# Substitutions in a nanobody against aspartate 1-decarboxylase

The starting design is a 123-residue nanobody with no well-defined position on its target, aspartate 1-decarboxylase. Every structure here is computed, and every verdict on binding is a prediction from a modelled interface rather than a measurement.

Target sequence: MRNLLRSKIHRAYITSTDADYIGSIIIDRELMDRADLWDYEKVLICDVTNGNRWETYVLPGDRGSGRVSVQGAGARLCDVGDCVIILSFDVSDRPVDPKMILVDRNNRFVEYLEGVPVEEPVH

Starting nanobody: DVQLVESGGGLVQPGGSLRLSCAASGFTGSIIQMSWFRQAPGKEREFIGAINWKNGRTYYADSEKGRFTISRDNSKNTLYLQMNSLRPEDTAVYYCAALAYDDSRSGRSKDYWGQGTLVTVSS

Residues are numbered sequentially along each chain, not by an antibody scheme. Each variant is built on and compared with the parent, the best design so far.

## 1. Positions 33 and 101

Is it true that changing glutamine 33 to arginine and tyrosine 101 to phenylalanine would leave binding unaffected?

No, predicted binding drops. With these substitutions, in the binding loops CDR1 and CDR3 respectively, the nanobody still cannot be placed reliably, so contacts offer no explanation. The starting design remains the parent.

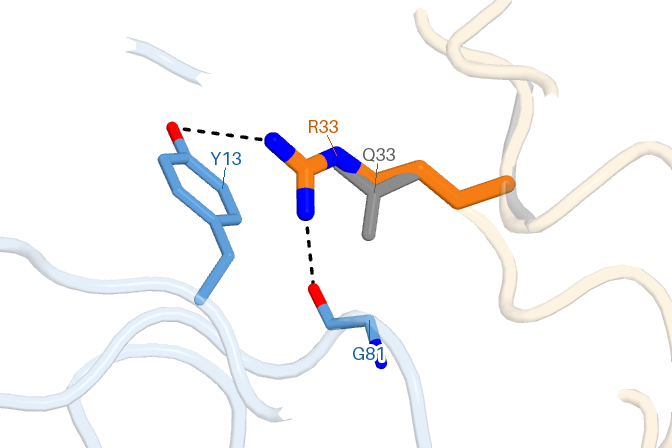
Glutamine 33 to arginine near target Tyr13 and Gly81, with the parent overlaid on the variant's pose (old side chain gray, new orange, target residues blue). These views use one predicted model apiece and draw its polar contacts as dashes; the discussion ignores those that don't recur across predictions.

## 2. Positions 32 and 101

Can I order isoleucine 32 to tryptophan with tyrosine 101 to phenylalanine without worrying about losing binding?

Yes, binding is predicted to improve greatly, and this variant becomes the parent. The nanobody now takes a definite position. Its Trp32, in CDR1, rests against target Leu59 and Pro60 and hydrogen-bonds to the Pro60 backbone. Its Phe101 meets target Asp39, Tyr40 and Pro60. Both rings plausibly suit this partly nonpolar patch, and tryptophan offers a hydrogen-bond donor that isoleucine lacks, but the credit belongs to the pair.

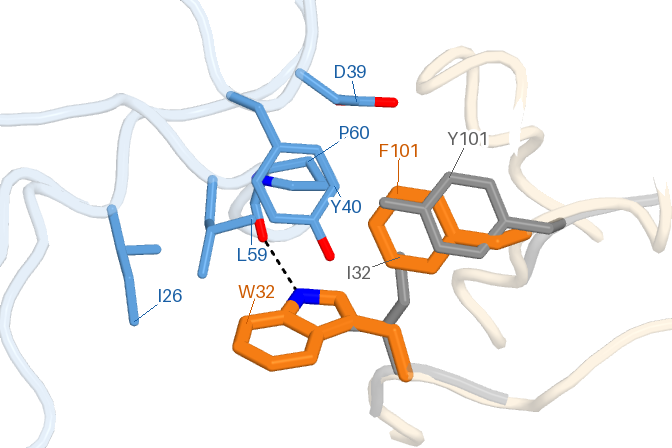
Isoleucine 32 to tryptophan and tyrosine 101 to phenylalanine, with target Ile26, Asp39, Tyr40, Leu59 and Pro60.

## 3. Positions 32 and 59

How does tryptophan 32 to methionine with tyrosine 59 to aspartate look for binding?

Poor; modelled binding deteriorates sharply, and the parent stays. Binder Met32 keeps target Pro60 but loses Leu59 and the backbone hydrogen bond. In CDR2, Tyr59 hydrogen-bonds to target Thr15 and lies against Ser16 and Arg67, whereas aspartate bonds to Ser16 and forms a salt bridge with Arg67. The nanobody's framework contacts shift too. Losing two aromatic side chains may outweigh the new charge pair.

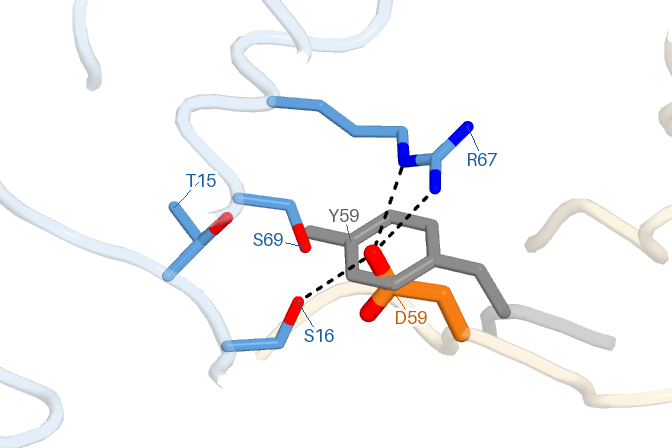
Tyrosine 59 to aspartate, with target Thr15, Ser16, Arg67 and Ser69.

## 4. Position 101

How does phenylalanine 101 to arginine alter the way the binder recognises the target?

Predicted recognition becomes much worse, so Phe101 is kept. Its ring lies against target Asp39, Tyr40 and Pro60, while arginine only grazes Tyr40. Binder Trp32 also loses its packing against target Pro60. Despite the nearby acid, this site seems to prefer a nonpolar ring to a flexible, positive side chain.

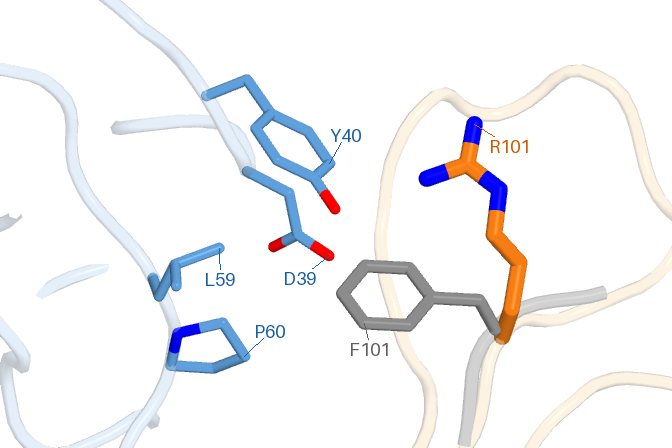
Phenylalanine 101 to arginine, with target Asp39, Tyr40, Leu59 and Pro60.

## 5. Position 55

Would asparagine 55 to aspartate leave binding unaffected?

No, predicted binding rises, and Asp55 is carried forward. The asparagine in this CDR2 position makes no lasting contact, but aspartate sits against target Tyr21 and hydrogen-bonds to it. The two side chains are similar in size, so the gain may come from the carboxylate being a stronger acceptor for the tyrosine hydroxyl.

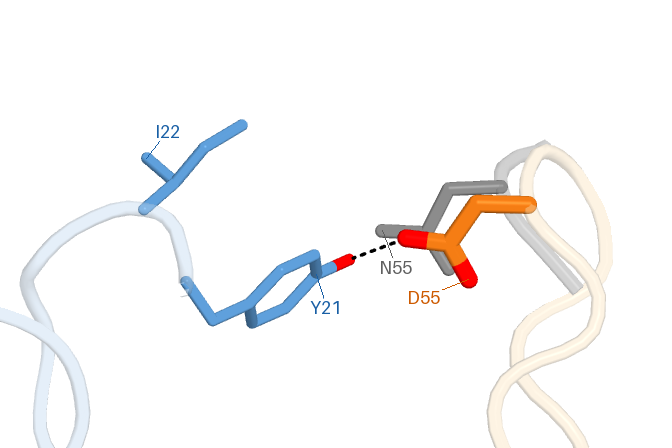
Asparagine 55 to aspartate, with target Tyr21 and Ile22.

## 6. Positions 55 and 101

Can I combine aspartate 55 to tyrosine with phenylalanine 101 to arginine without losing binding?

No, a large drop is predicted, and the parent stands. Binder Tyr55 still touches target Tyr21 but lacks the hydrogen bond. Binder Arg101 again trades the ring's packing for a faint contact with target Tyr40. That arginine is damaging alone in variant 4, so the effect of Tyr55 remains unclear.

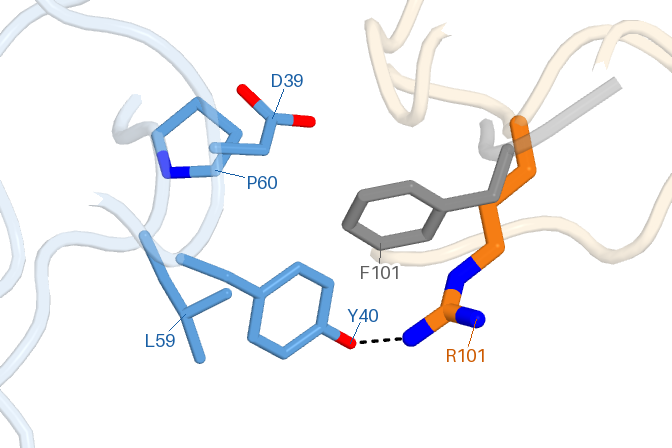
Phenylalanine 101 to arginine in this variant, with target Asp39, Tyr40, Leu59 and Pro60.

## 7. Position 111

How does aspartate 111 to histidine look for binding?

Poor; computed binding falls steeply, and histidine is not adopted. Asp111, in CDR3, forms a salt bridge with target Arg63. Histidine touches target Asp62 and Arg63 and hydrogen-bonds to Asp62, but it is mostly uncharged. Its added contacts apparently cannot replace the charge pair.

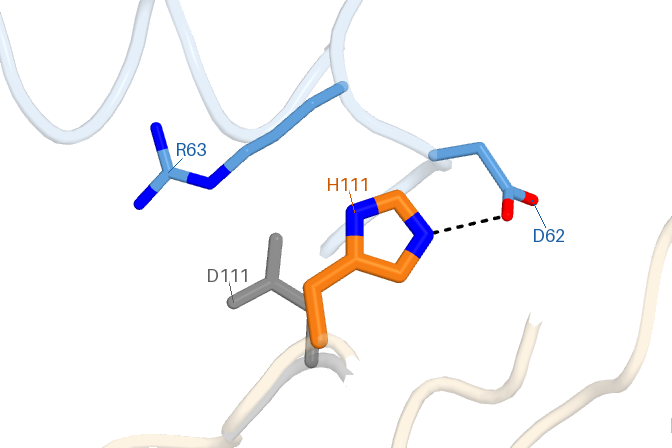
Aspartate 111 to histidine, with target Asp62 and Arg63.

## 8. Positions 55 and 107

How do aspartate 55 to glycine and glycine 107 to lysine alter recognition?

Modelled recognition worsens greatly, leaving the parent in place. Binder Gly55 has no side chain to hold target Tyr21. In CDR3, Gly107 only brushes target Asp39, whereas lysine lies against target Asp33, and the whole nanobody sits differently. The lost hydrogen bond, the added bulk or both could be responsible.

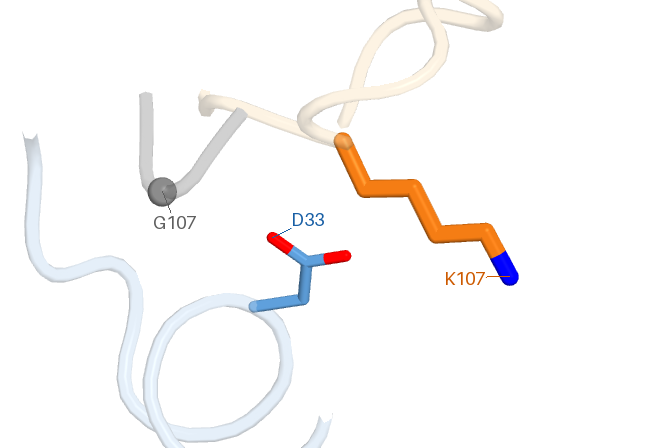
Glycine 107 to lysine near target Asp33, with the parent overlaid on the variant's pose.

## 9. Positions 108 and 109

Is it true that arginine 108 to asparagine with serine 109 to arginine would make no difference to binding?

No, predicted binding drops sharply, and neither is kept. In the parent's CDR3, Arg108 leans on target Trp38, while Ser109 makes backbone and side-chain hydrogen bonds with target Arg29 and Asp39. The variant has no dependable placement. A long arginine may not fit where serine does, though the substitutions are not tested separately.

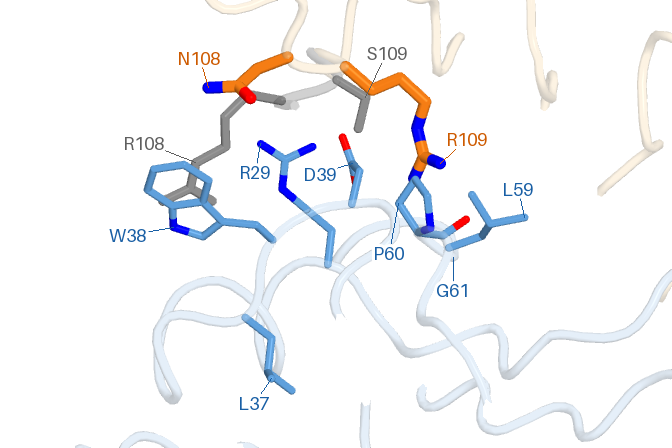
Arginine 108 to asparagine and serine 109 to arginine, overlaid on the parent's pose near target Arg29, Trp38 and Asp39.

## 10. Positions 59 and 101

Can I order tyrosine 59 to threonine with phenylalanine 101 to tyrosine and expect binding to hold?

No, binding is expected to fall a long way, so the parent stays. Binder Thr59 keeps target Arg67 but loses Thr15 and Ser16. Binder Tyr101 hydrogen-bonds to target Asp39 but gives up phenylalanine's packing. Reduced surface contact is a plausible cause, with each position's share unknown.

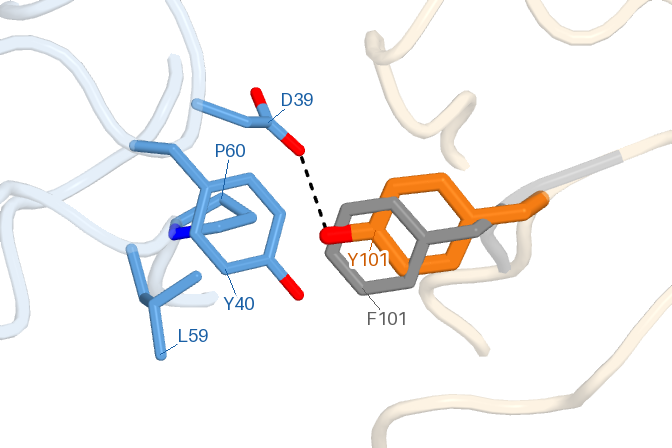
Phenylalanine 101 to tyrosine, with target Asp39, Tyr40, Leu59 and Pro60.

## 11. Positions 33 and 107

How does glutamine 33 to isoleucine with glycine 107 to arginine look?

Poor; predicted binding is much weaker, and both are set aside. Binder Gln33 hydrogen-bonds to target Asp62 and Arg67, while isoleucine only skims these residues and Pro60. Binder Arg107, like glycine, makes little contact, brushing target Trp38 and Asp39. Binder Phe101 also slips off target Pro60. The missing hydrogen bonds probably contribute to the loss.

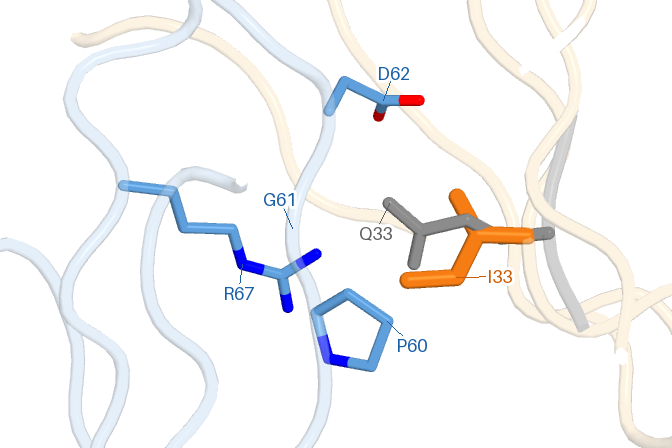
Glutamine 33 to isoleucine, with target Pro60, Gly61, Asp62 and Arg67.

## 12. Positions 33 and 57

What do glutamine 33 to arginine and arginine 57 to serine do to recognition?

Computed recognition is far worse, and the parent is unchanged. The substitutions remove both the hydrogen-bonding glutamine and CDR2's Arg57, which forms a salt bridge with target Asp18 and lies against target Tyr21. The variant's position is too uncertain to show what replaces those contacts.

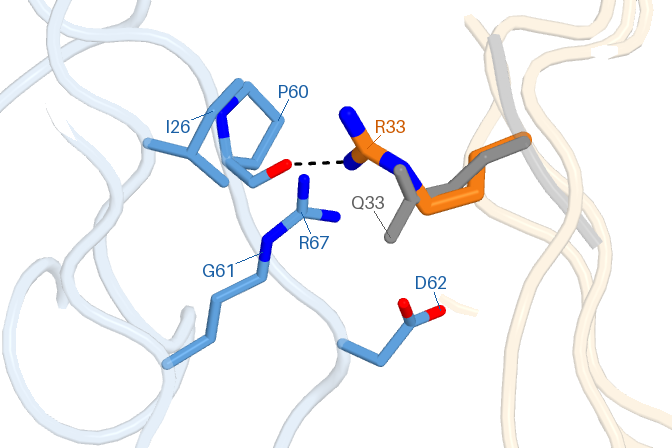
Glutamine 33 to arginine, with target Ile26, Pro60, Gly61, Asp62 and Arg67.

## 13. Positions 99 and 111

Would leucine 99 to isoleucine with aspartate 111 to glutamate leave binding unaffected?

No, predicted binding rises, and this variant becomes the parent. In CDR3, Ile99 covers target Pro60, Gly61 and Asp62, as leucine does. Binder Glu111 keeps the salt bridge with target Arg63 and now also packs against it, despite approaching the negative target Asp33. Glutamate's longer reach or isoleucine's different branching may improve the fit.

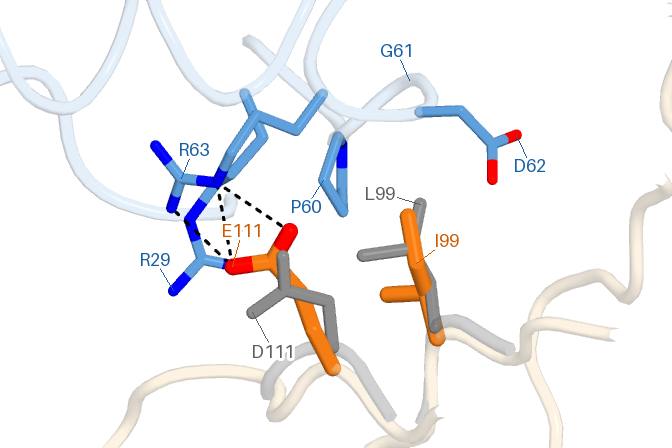
Leucine 99 to isoleucine and aspartate 111 to glutamate, with target Arg29, Pro60, Gly61, Asp62 and Arg63.

## 14. Position 33

Can I order glutamine 33 to arginine alone without risking binding?

No, the prediction is a large loss, so Gln33 stays. Arginine exchanges the hydrogen bond to target Asp62 for a salt bridge, but brings its positive charge close to target Arg67. Binder Trp32 loses its packing against target Ile26, as does binder Tyr59 against target Thr15 and Ser16. Repulsion and bulk may be unsettling the surrounding interface.

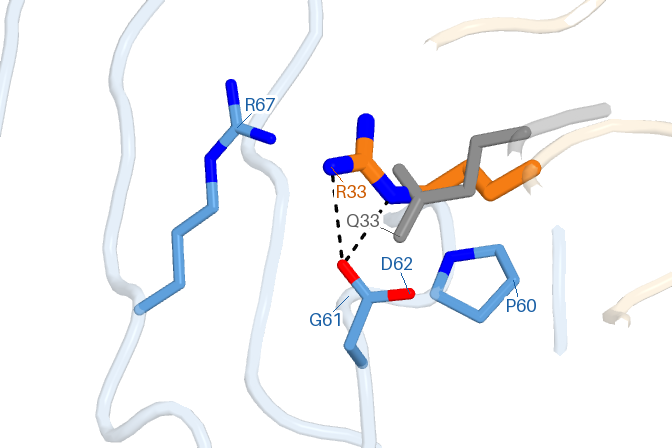
Glutamine 33 to arginine, with target Pro60, Gly61, Asp62 and Arg67.

## 15. Position 52

How does asparagine 52 to aspartate look for binding?

Unremarkable, with predicted binding about the same, and the parent is retained. Either side chain hydrogen-bonds from CDR2 to target Tyr21. Binder Arg108 gains a hydrogen bond to the backbone of target Leu37, while binder Gln33 and Asp55 lose theirs to target Asp62 and Tyr21, respectively. These changes may roughly cancel.

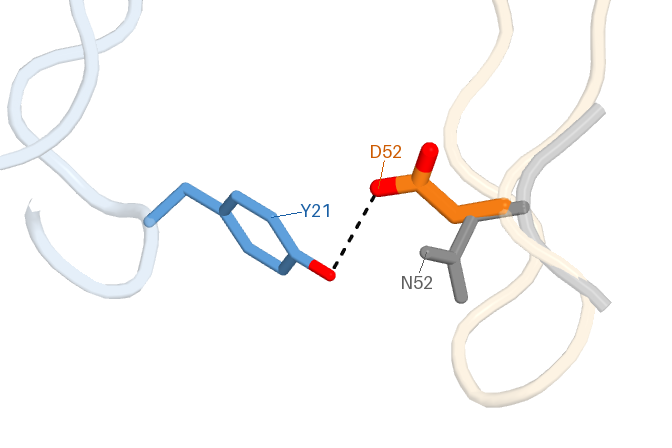
Asparagine 52 to aspartate, with target Tyr21.

## What does this target want from a binder?

The best design is variant 13, which has a confidently modelled interface and is predicted to bind far better than the start. It carries Trp32, Asp55, Ile99, Phe101 and Glu111.

Its sequence: DVQLVESGGGLVQPGGSLRLSCAASGFTGSIWQMSWFRQAPGKEREFIGAINWKDGRTYYADSEKGRFTISRDNSKNTLYLQMNSLRPEDTAVYYCAAIAFDDSRSGRSKEYWGQGTLVTVSS

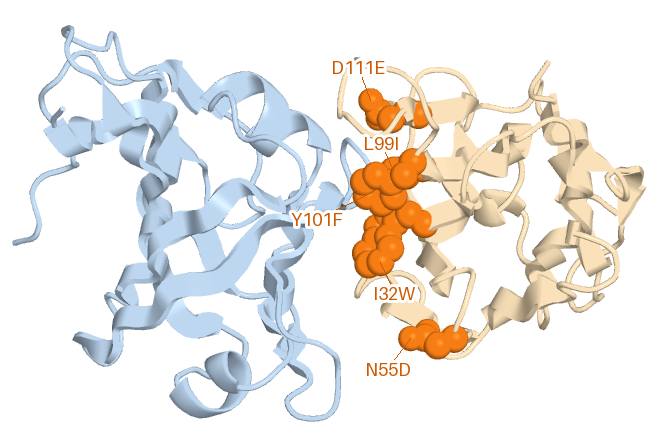
The final complex, with the target pale blue, the binder pale orange and side chains that differ from the start as orange spheres.

The predictions favor nonpolar packing around target Pro60, supplied by binder Trp32, Ile99 and Phe101. Beside that patch they favor a neutral hydrogen-bonding residue, binder Gln33, facing target Asp62, and an acid at binder position 111 facing target Arg63. In CDR2 they favor Asp55 as an acceptor for target Tyr21.

Other contacts look worth keeping, although they are only changed in pairs. Binder Tyr59 spreads its ring over target Thr15, Ser16 and Arg67, binder Arg57 pairs with target Asp18, and the binder's small Ser109 bonds to target Arg29 and Asp39.

The predictions argue against arginine at binder position 33 or 101 and histidine at 111. They also suggest caution over long, positive side chains at 107 and over trading aromatic packing for a new salt bridge or hydrogen bond.